# Side-chain swaps in a minibinder against transaldolase

The binder covers a largely helical surface of transaldolase, where a row of basic side chains runs beside a hydrophobic patch of isoleucines and phenylalanines, close to the end of the target chain. All structures here are computer models, and every effect on binding is a prediction drawn from them rather than a measurement.

Target sequence: MKSYRVNLELFDKAVHREYRIIQRFFDMGEAEEFKNRFKDIRDKIQSDTATKDELLEVAEVIKRNMN

Starting binder, 83 residues: NFNIDYENWTLEDVYDFLDEIGDMVKSPEEAWELIKKLAKEDPKNRKFFIRAMKIFRELVLRYGNVDPENFSLEDIEELEAEQ

Folding the sequences together gives this model.
């Protein structure tokens, strides 16, 4: 069993910040794919079905949005 | 040019800056070149622009349909070496 704990508040803030930039520079389809990808990962975190790779991606998103 | 406290900038300032760059360019490639130029022309505040380049690169390479050669890590390394 994985023992990782995900800080969803930090994750949501990080995704929101990146989505601002994604919307500016990428087309509408790319921005929607970004949003749907992280919504899917978030749902998996809440249902405890996220893969190790998905959890690492979350950690990286949080980390690059920290000072 | 930009309304940033370069001595005490925050990550939110970086994202606000990138949003403003978006008004000045027509493509992610143009944004990269503009931020690189700003970093070269302002050695005093280069650290801020390098941080912006790093964040932007992560976003475009991860989520954009772009040619990675246009957003090279070498560009960042050259700026860091110019110190």
């Amino acid at each position: 069993m994985k023992s990782y704990r995900v800080n969803l508040e930090l994750f949501d803030k990080a995704v929101h910040r990146e989505y601002r930039i994604i919307q500016r520079f990428f087309d509408m389809g790319e921005a929607e794919e970004f949003k749907n990808r992280f919504k899917d990962i978030r749902d998996k975190i809440q249902s405890d079905t996220a893969t190790k790779d998905e959890l690492l991606e979350v950690a990286e998103v949080i980390k690059r949005n920290m000072n | 040019n930009f309304n940033i406290d370069y001595e005490n900038w925050t990550l939110e300032d970086v994202y606000d800056f990138l949003d403003e760059i978006g008004d000045m360019v027509k493509s992610p490639e143009e944004a990269w070149e503009l931020i690189k130029k700003l970093a070269k022309e302002d050695p005093k505040n280069r650290k801020f622009f390098i941080r912006a380049m790093k964040i932007f690169r992560e976003l475009v390479l991860r989520y954009g349909n772009v040619d990675p050669e246009n957003f090279s890590l070498e560009d960042i390394e050259e700026l860091e070496a110019e110190q």

At the outset, the binder's first helix sets acidic residues against target Arg17, Arg20 and Arg24, while its third helix lies over target Ile21, Phe25, Phe26 and Arg64. Each step is compared with the parent sequence, the best design up to that point, and its swaps are carried forward only if the calculation favors them.

## The first helix and its flanking loops

Step 1, Trp9Tyr, leaves predicted binding about the same, and the parent sequence stays. Neither ring makes steady contact with the target from this loop position.

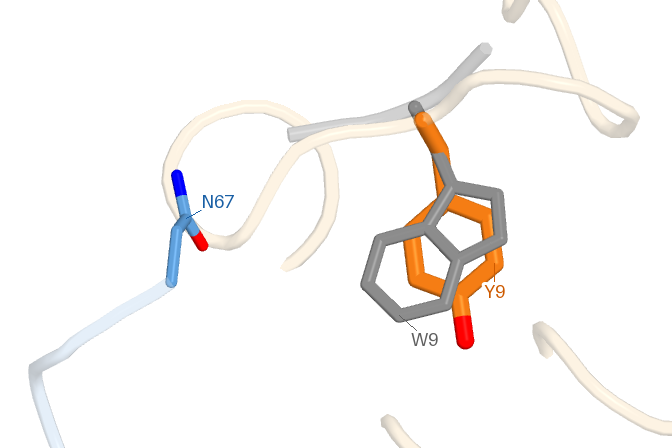
Binder Trp9Tyr near target Asn67, with the old side chain in gray, the new one in orange and the target residue in blue. Throughout, dashed lines are the polar contacts of just the one model drawn; some don't hold up in repeat predictions, and the text doesn't count them.

Step 2 combines Leu11Met, Glu12Asp, Asp19Glu and Lys26Glu and is favored by the calculation, so all four enter the parent sequence. In the first helix, Met11 keeps the leucine's contacts with target Asn65 and Met66 and also reaches Asn67. The shorter Asp12 retains a salt bridge to target Arg17 but gives up Arg20, while Glu19 still pairs with target Arg20 and Arg24. Binder position 26, in a loop, has no steady contact either way. Binder Arg51 and Ile55 also pick up contacts with target Arg64. Better coverage of the target's chain end may explain the gain, but no single swap can be credited.

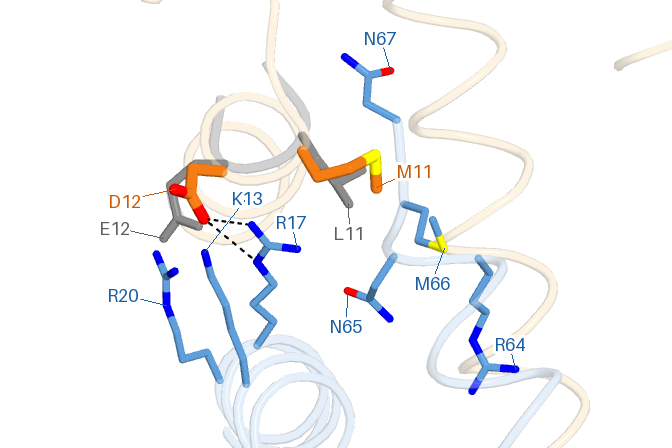
Binder Leu11Met and Glu12Asp, with target residues including Arg17, Arg20, Asn65, Met66 and Asn67.

## Around the target's arginines

In step 3, Asp12Gly, Val25Lys, Glu58Asp and Arg62Phe together are predicted to bind worse. Binder Phe62 removes a positive charge from beside target Arg64 and rests on target Phe38 and Glu57, while binder Asp58 stays against Arg64. However, Gly12 cannot form the salt bridge to target Arg17, Lys25 finds no steady partner, and binder Arg51 loses its hydrogen bond to the target backbone. These losses may outweigh the new packing.

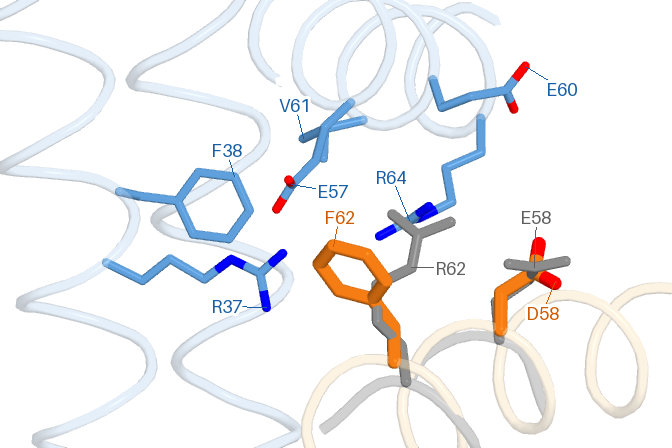
Binder Arg62Phe and Glu58Asp, with target residues including Phe38, Glu57 and Arg64.

Step 4, Val25Phe, is strongly disfavored. The binder's loop valine only grazes target Phe25, and with the larger ring the binder cannot be placed reliably, so no contacts are available to explain the result.

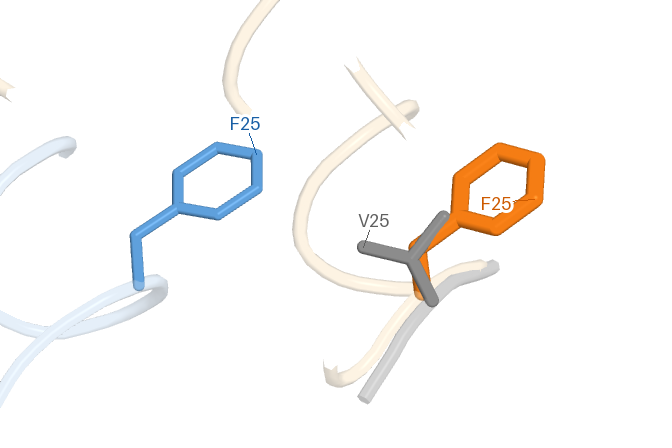
Binder Val25Phe beside the target's own Phe25.

Asp16Gln, in step 5, is predicted to bind worse. The first-helix aspartate forms a salt bridge with target Arg20, whereas the neutral glutamine holds no lasting contact. Charge pairing therefore appears useful along this basic stretch.

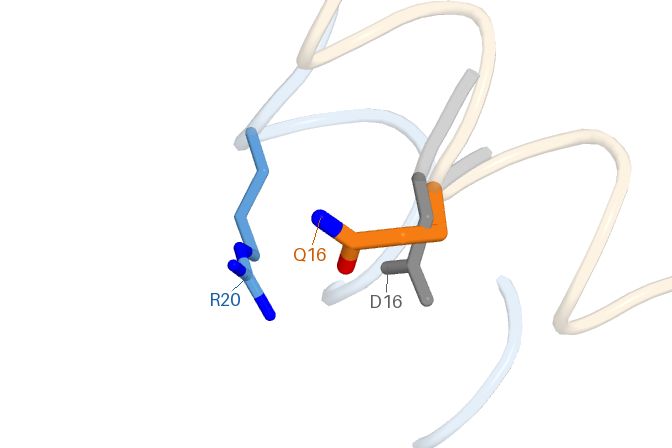
Binder Asp16Gln with target Arg20.

Step 6 brings together Met11Gln, Ile55Met, Glu58Lys and Arg62Met, and the calculation disfavors it. In the parent sequence, Met11 covers the target's last three residues, and the other three positions sit in the third helix around target Arg64. Lys58 could repel that arginine, but the modelled complex is too uncertain to assign a cause.

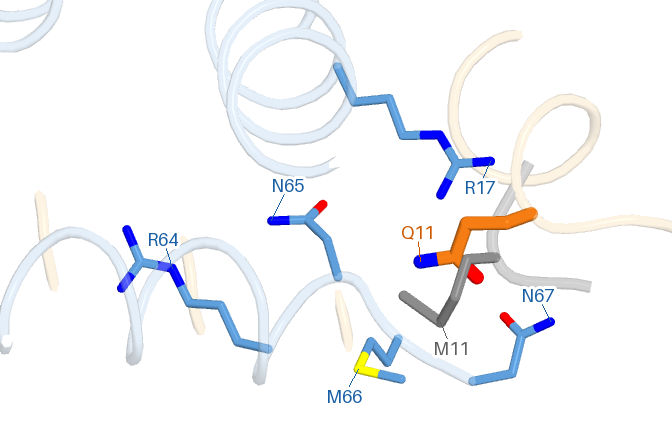
Binder Met11Gln with target Arg17, Arg64, Asn65, Met66 and Asn67.

## The polar site at target Glu18 and Asn65

Step 7, Ile55Tyr, is predicted to bind far better and becomes the parent sequence. The isoleucine leans only on target Arg64. The tyrosine keeps that contact and extends to target Glu18 and Asn65, packing against both and hydrogen bonding to them. A broad ring tipped with a hydroxyl seems well suited to a site that offers both packing surface and polar partners. Elsewhere in the binder, Trp9 settles against target Asn67, Asp12 adds a salt bridge to target Lys13, and Asp16 switches from target Arg20 to Arg17.

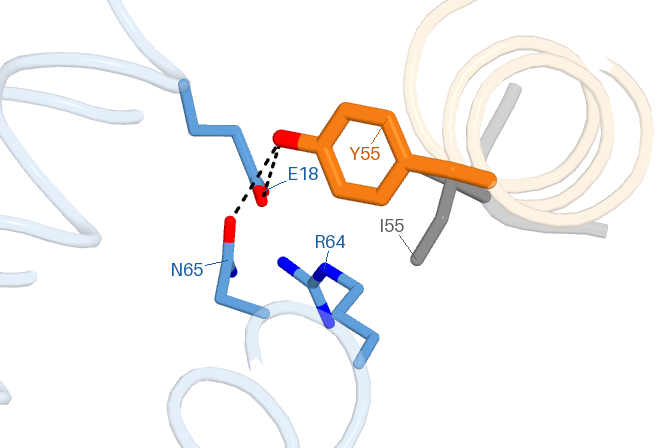
Binder Ile55Tyr with target Glu18, Arg64 and Asn65.

Tyr15Phe, step 8, is disfavored. This first-helix ring still lies against target Arg17 and Asn65, but without its hydroxyl it cannot hydrogen bond to Asn65, which is the likeliest cost.

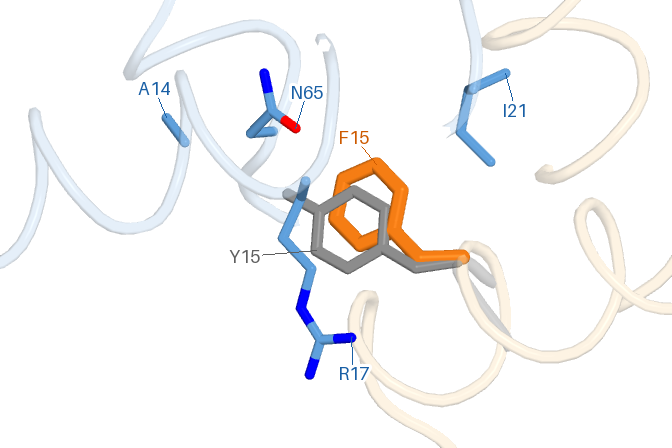
Binder Tyr15Phe with target Ala14, Arg17, Ile21 and Asn65.

## The first helix near target Ile21 and Phe25

With Met24Tyr in step 9, predicted binding is worse. Neither side chain touches the target steadily. Binder Glu19 loses its packing against target Arg24 and binder Met11 gains a backbone hydrogen bond, but these shifts offer no clear explanation.

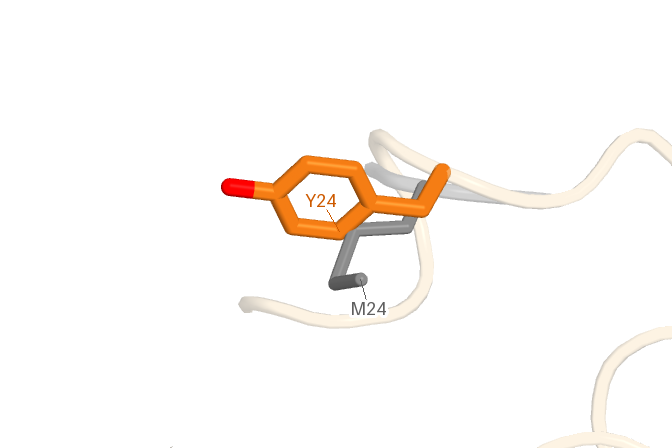
Binder Met24Tyr, with no target residue close enough to be drawn.

Step 10, Gly22Ala, is favored and joins the parent sequence. Glycine only brushes target Phe25, whereas alanine sits against both Arg24 and Phe25 of the target. The added methyl group probably fills a small gap, and alanine's preference for helices may also help.

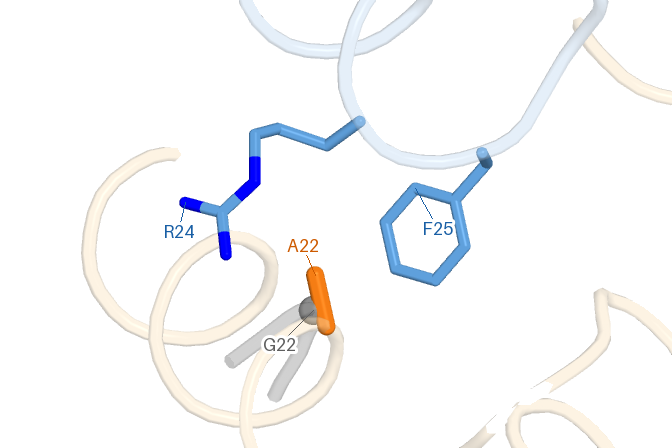
Binder Gly22Ala with target Arg24 and Phe25.

In step 11, Leu18Val is predicted to bind far worse. The leucine rests on target Ile21, and the valine variant yields no dependable binding arrangement. A shorter, beta-branched side chain may fall short of the hydrophobic patch or suit the helix less well.

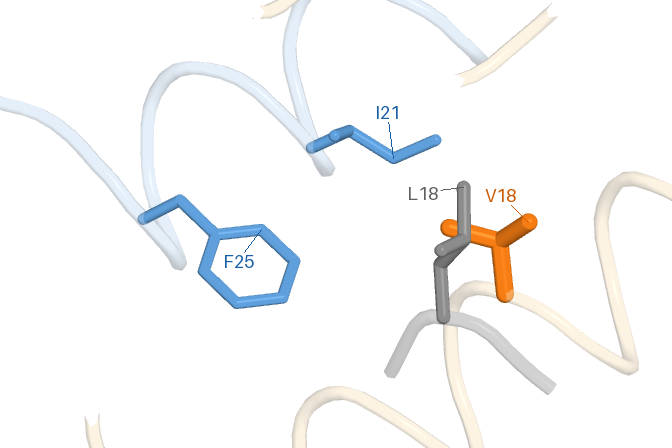
Binder Leu18Val with target Ile21 and Phe25.

## Across the basic helix and the target's chain end

Step 12 combines Asp12Glu, Tyr15Phe, Ala22Gly and Ser72Pro and is strongly disfavored. Binder Glu12 keeps the salt bridge to target Arg17 but not Lys13, Gly22 makes only glancing contact, and loop position 72 still has no steady partner. Target Asn65 loses its hydrogen bonds to both binder positions 15 and 55. Several of these losses could contribute.

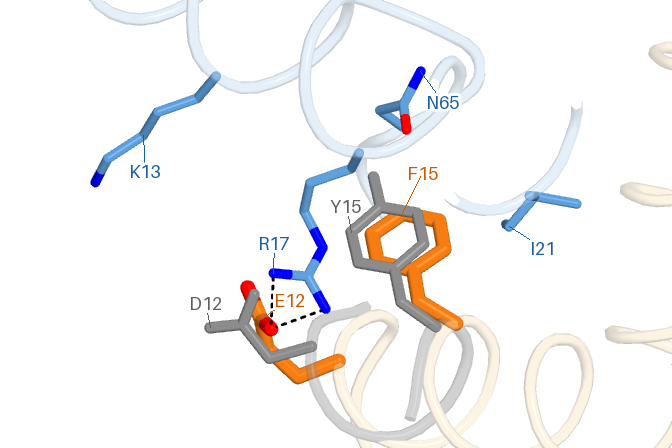
Binder Tyr15Phe and Asp12Glu with target Lys13, Arg17, Ile21 and Asn65.

Met11Ser, Tyr15Phe, Glu19Asp and Tyr55Ile, together in step 13, are predicted to bind much worse. Binder Ser11 makes hydrogen bonds at the target's chain end but no longer covers Met66, and binder Asp19 trades target Arg17 and Arg20 for Arg24. The hydroxyls at positions 15 and 55 are gone, and the new contacts apparently do not compensate.

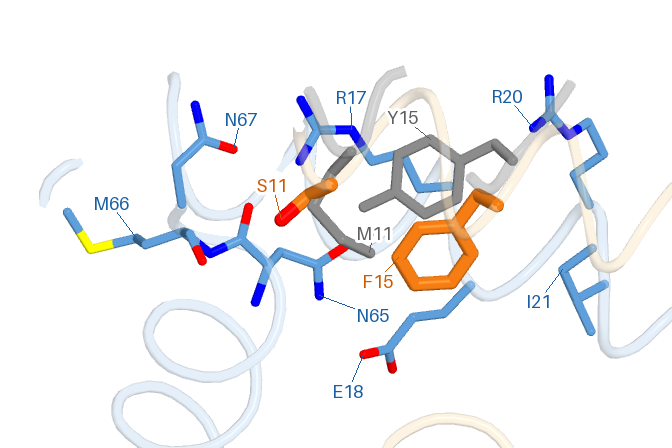
Binder Tyr15Phe and Met11Ser, with target residues including Arg17, Glu18, Asn65 and Asn67.

Step 14, Asp23Trp, is heavily disfavored. The aspartate, late in the first helix, forms a salt bridge with target Arg24, which the tryptophan scarcely contacts. The bulky ring seems to remove a charge pair without supplying useful packing.

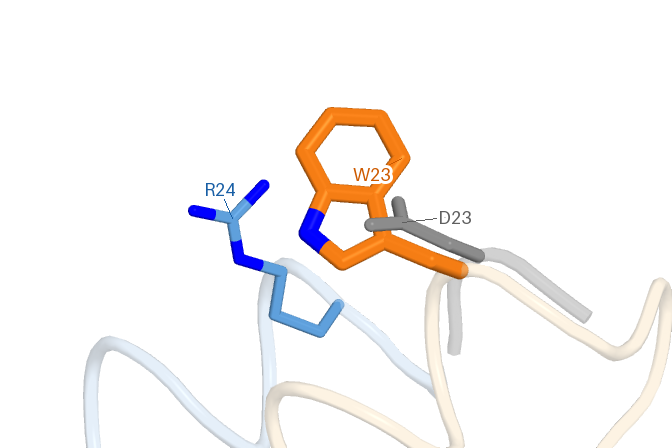
Binder Asp23Trp with target Arg24.

Step 15 applies Tyr15Phe alone to the parent sequence that now carries Ala22, and predicted binding is far worse. The ring remains against target Arg17 and Ile21, but its hydrogen bond to target Asn65 disappears, and binder Tyr55 loses its hold on that residue too. The Tyr15 hydroxyl may therefore help organize a site shared by both tyrosines.

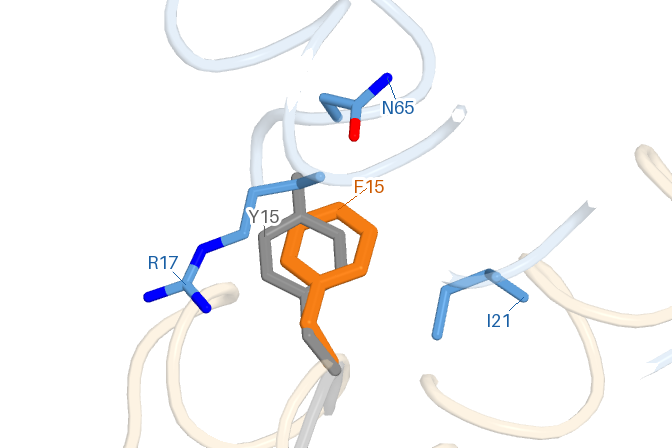
Binder Tyr15Phe with target Arg17, Ile21 and Asn65.

Tyr55Val, step 16, is strongly disfavored by the calculation. Valine hardly reaches target Arg64 and offers no hydrogen bonds to target Glu18 or Asn65. Binder Leu59, Arg62 and Tyr63 each lose a contact as well, suggesting that Tyr55 helps seat the third helix.

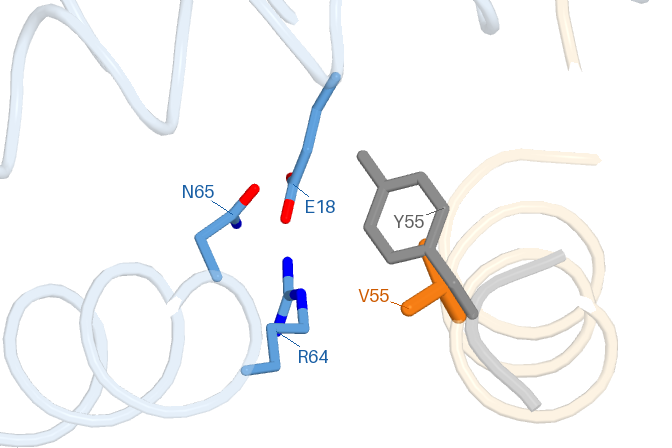
Binder Tyr55Val with target Glu18, Arg64 and Asn65.

In step 17, the combination of Met11Ala, Tyr15Phe, Ala22Gly and Tyr55Ile is predicted to bind far worse. Binder Ala11 and Gly22 cover less of the target, and positions 15 and 55 lose their hydrogen bonds. A new salt bridge from binder Glu58 to target Arg64 appears insufficient to offset this.

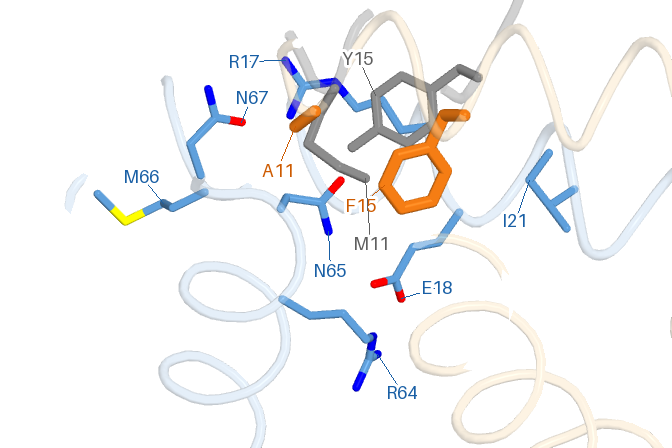
Binder Tyr15Phe and Met11Ala, with target residues including Arg17, Ile21, Asn65 and Asn67.

## The interface as a whole

The best design is the one from step 10, which has a confidently modelled interface and is predicted to bind far better than the start. It carries Leu11Met, Glu12Asp, Asp19Glu, Gly22Ala, Lys26Glu and Ile55Tyr.

Final binder: NFNIDYENWTMDDVYDFLEEIADMVESPEEAWELIKKLAKEDPKNRKFFIRAMKYFRELVLRYGNVDPENFSLEDIEELEAEQ

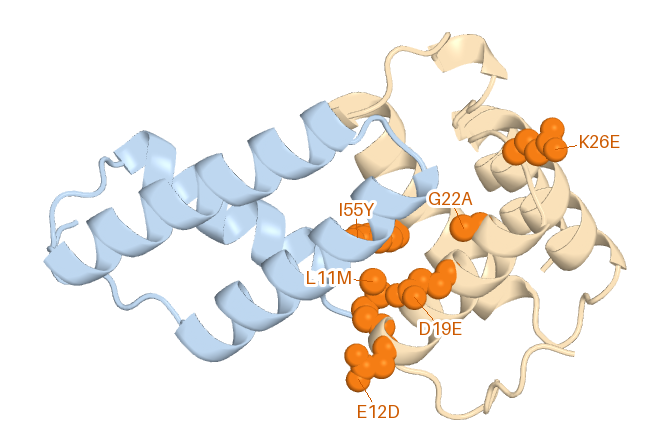
The final complex, with the target in pale blue, the binder in pale orange and the side chains that differ from the start as orange spheres.

The predictions favor tyrosines at binder positions 15 and 55, whose hydroxyls meet target Asn65 and, for Tyr55, target Glu18. Along the first helix they favor acidic residues at 12, 16, 19 and 23, facing target Lys13, Arg17, Arg20 and Arg24, with single swaps supporting positions 16 and 23. The hydrophobic patch is best served by leucine at 18 and alanine at 22, alongside binder Phe56, Leu59, Val60 and Tyr63, which no step varies. Methionine at 11 covers the target's chain end, although its contribution is never isolated.

The calculation disfavors removing the hydroxyl at 15, placing an aliphatic residue at 55, replacing the acids at 16 or 23 with neutral residues, and shortening 18 or 22. It also disfavors the aromatic rings tried at binder positions 24 and 25, on the margin of the interface.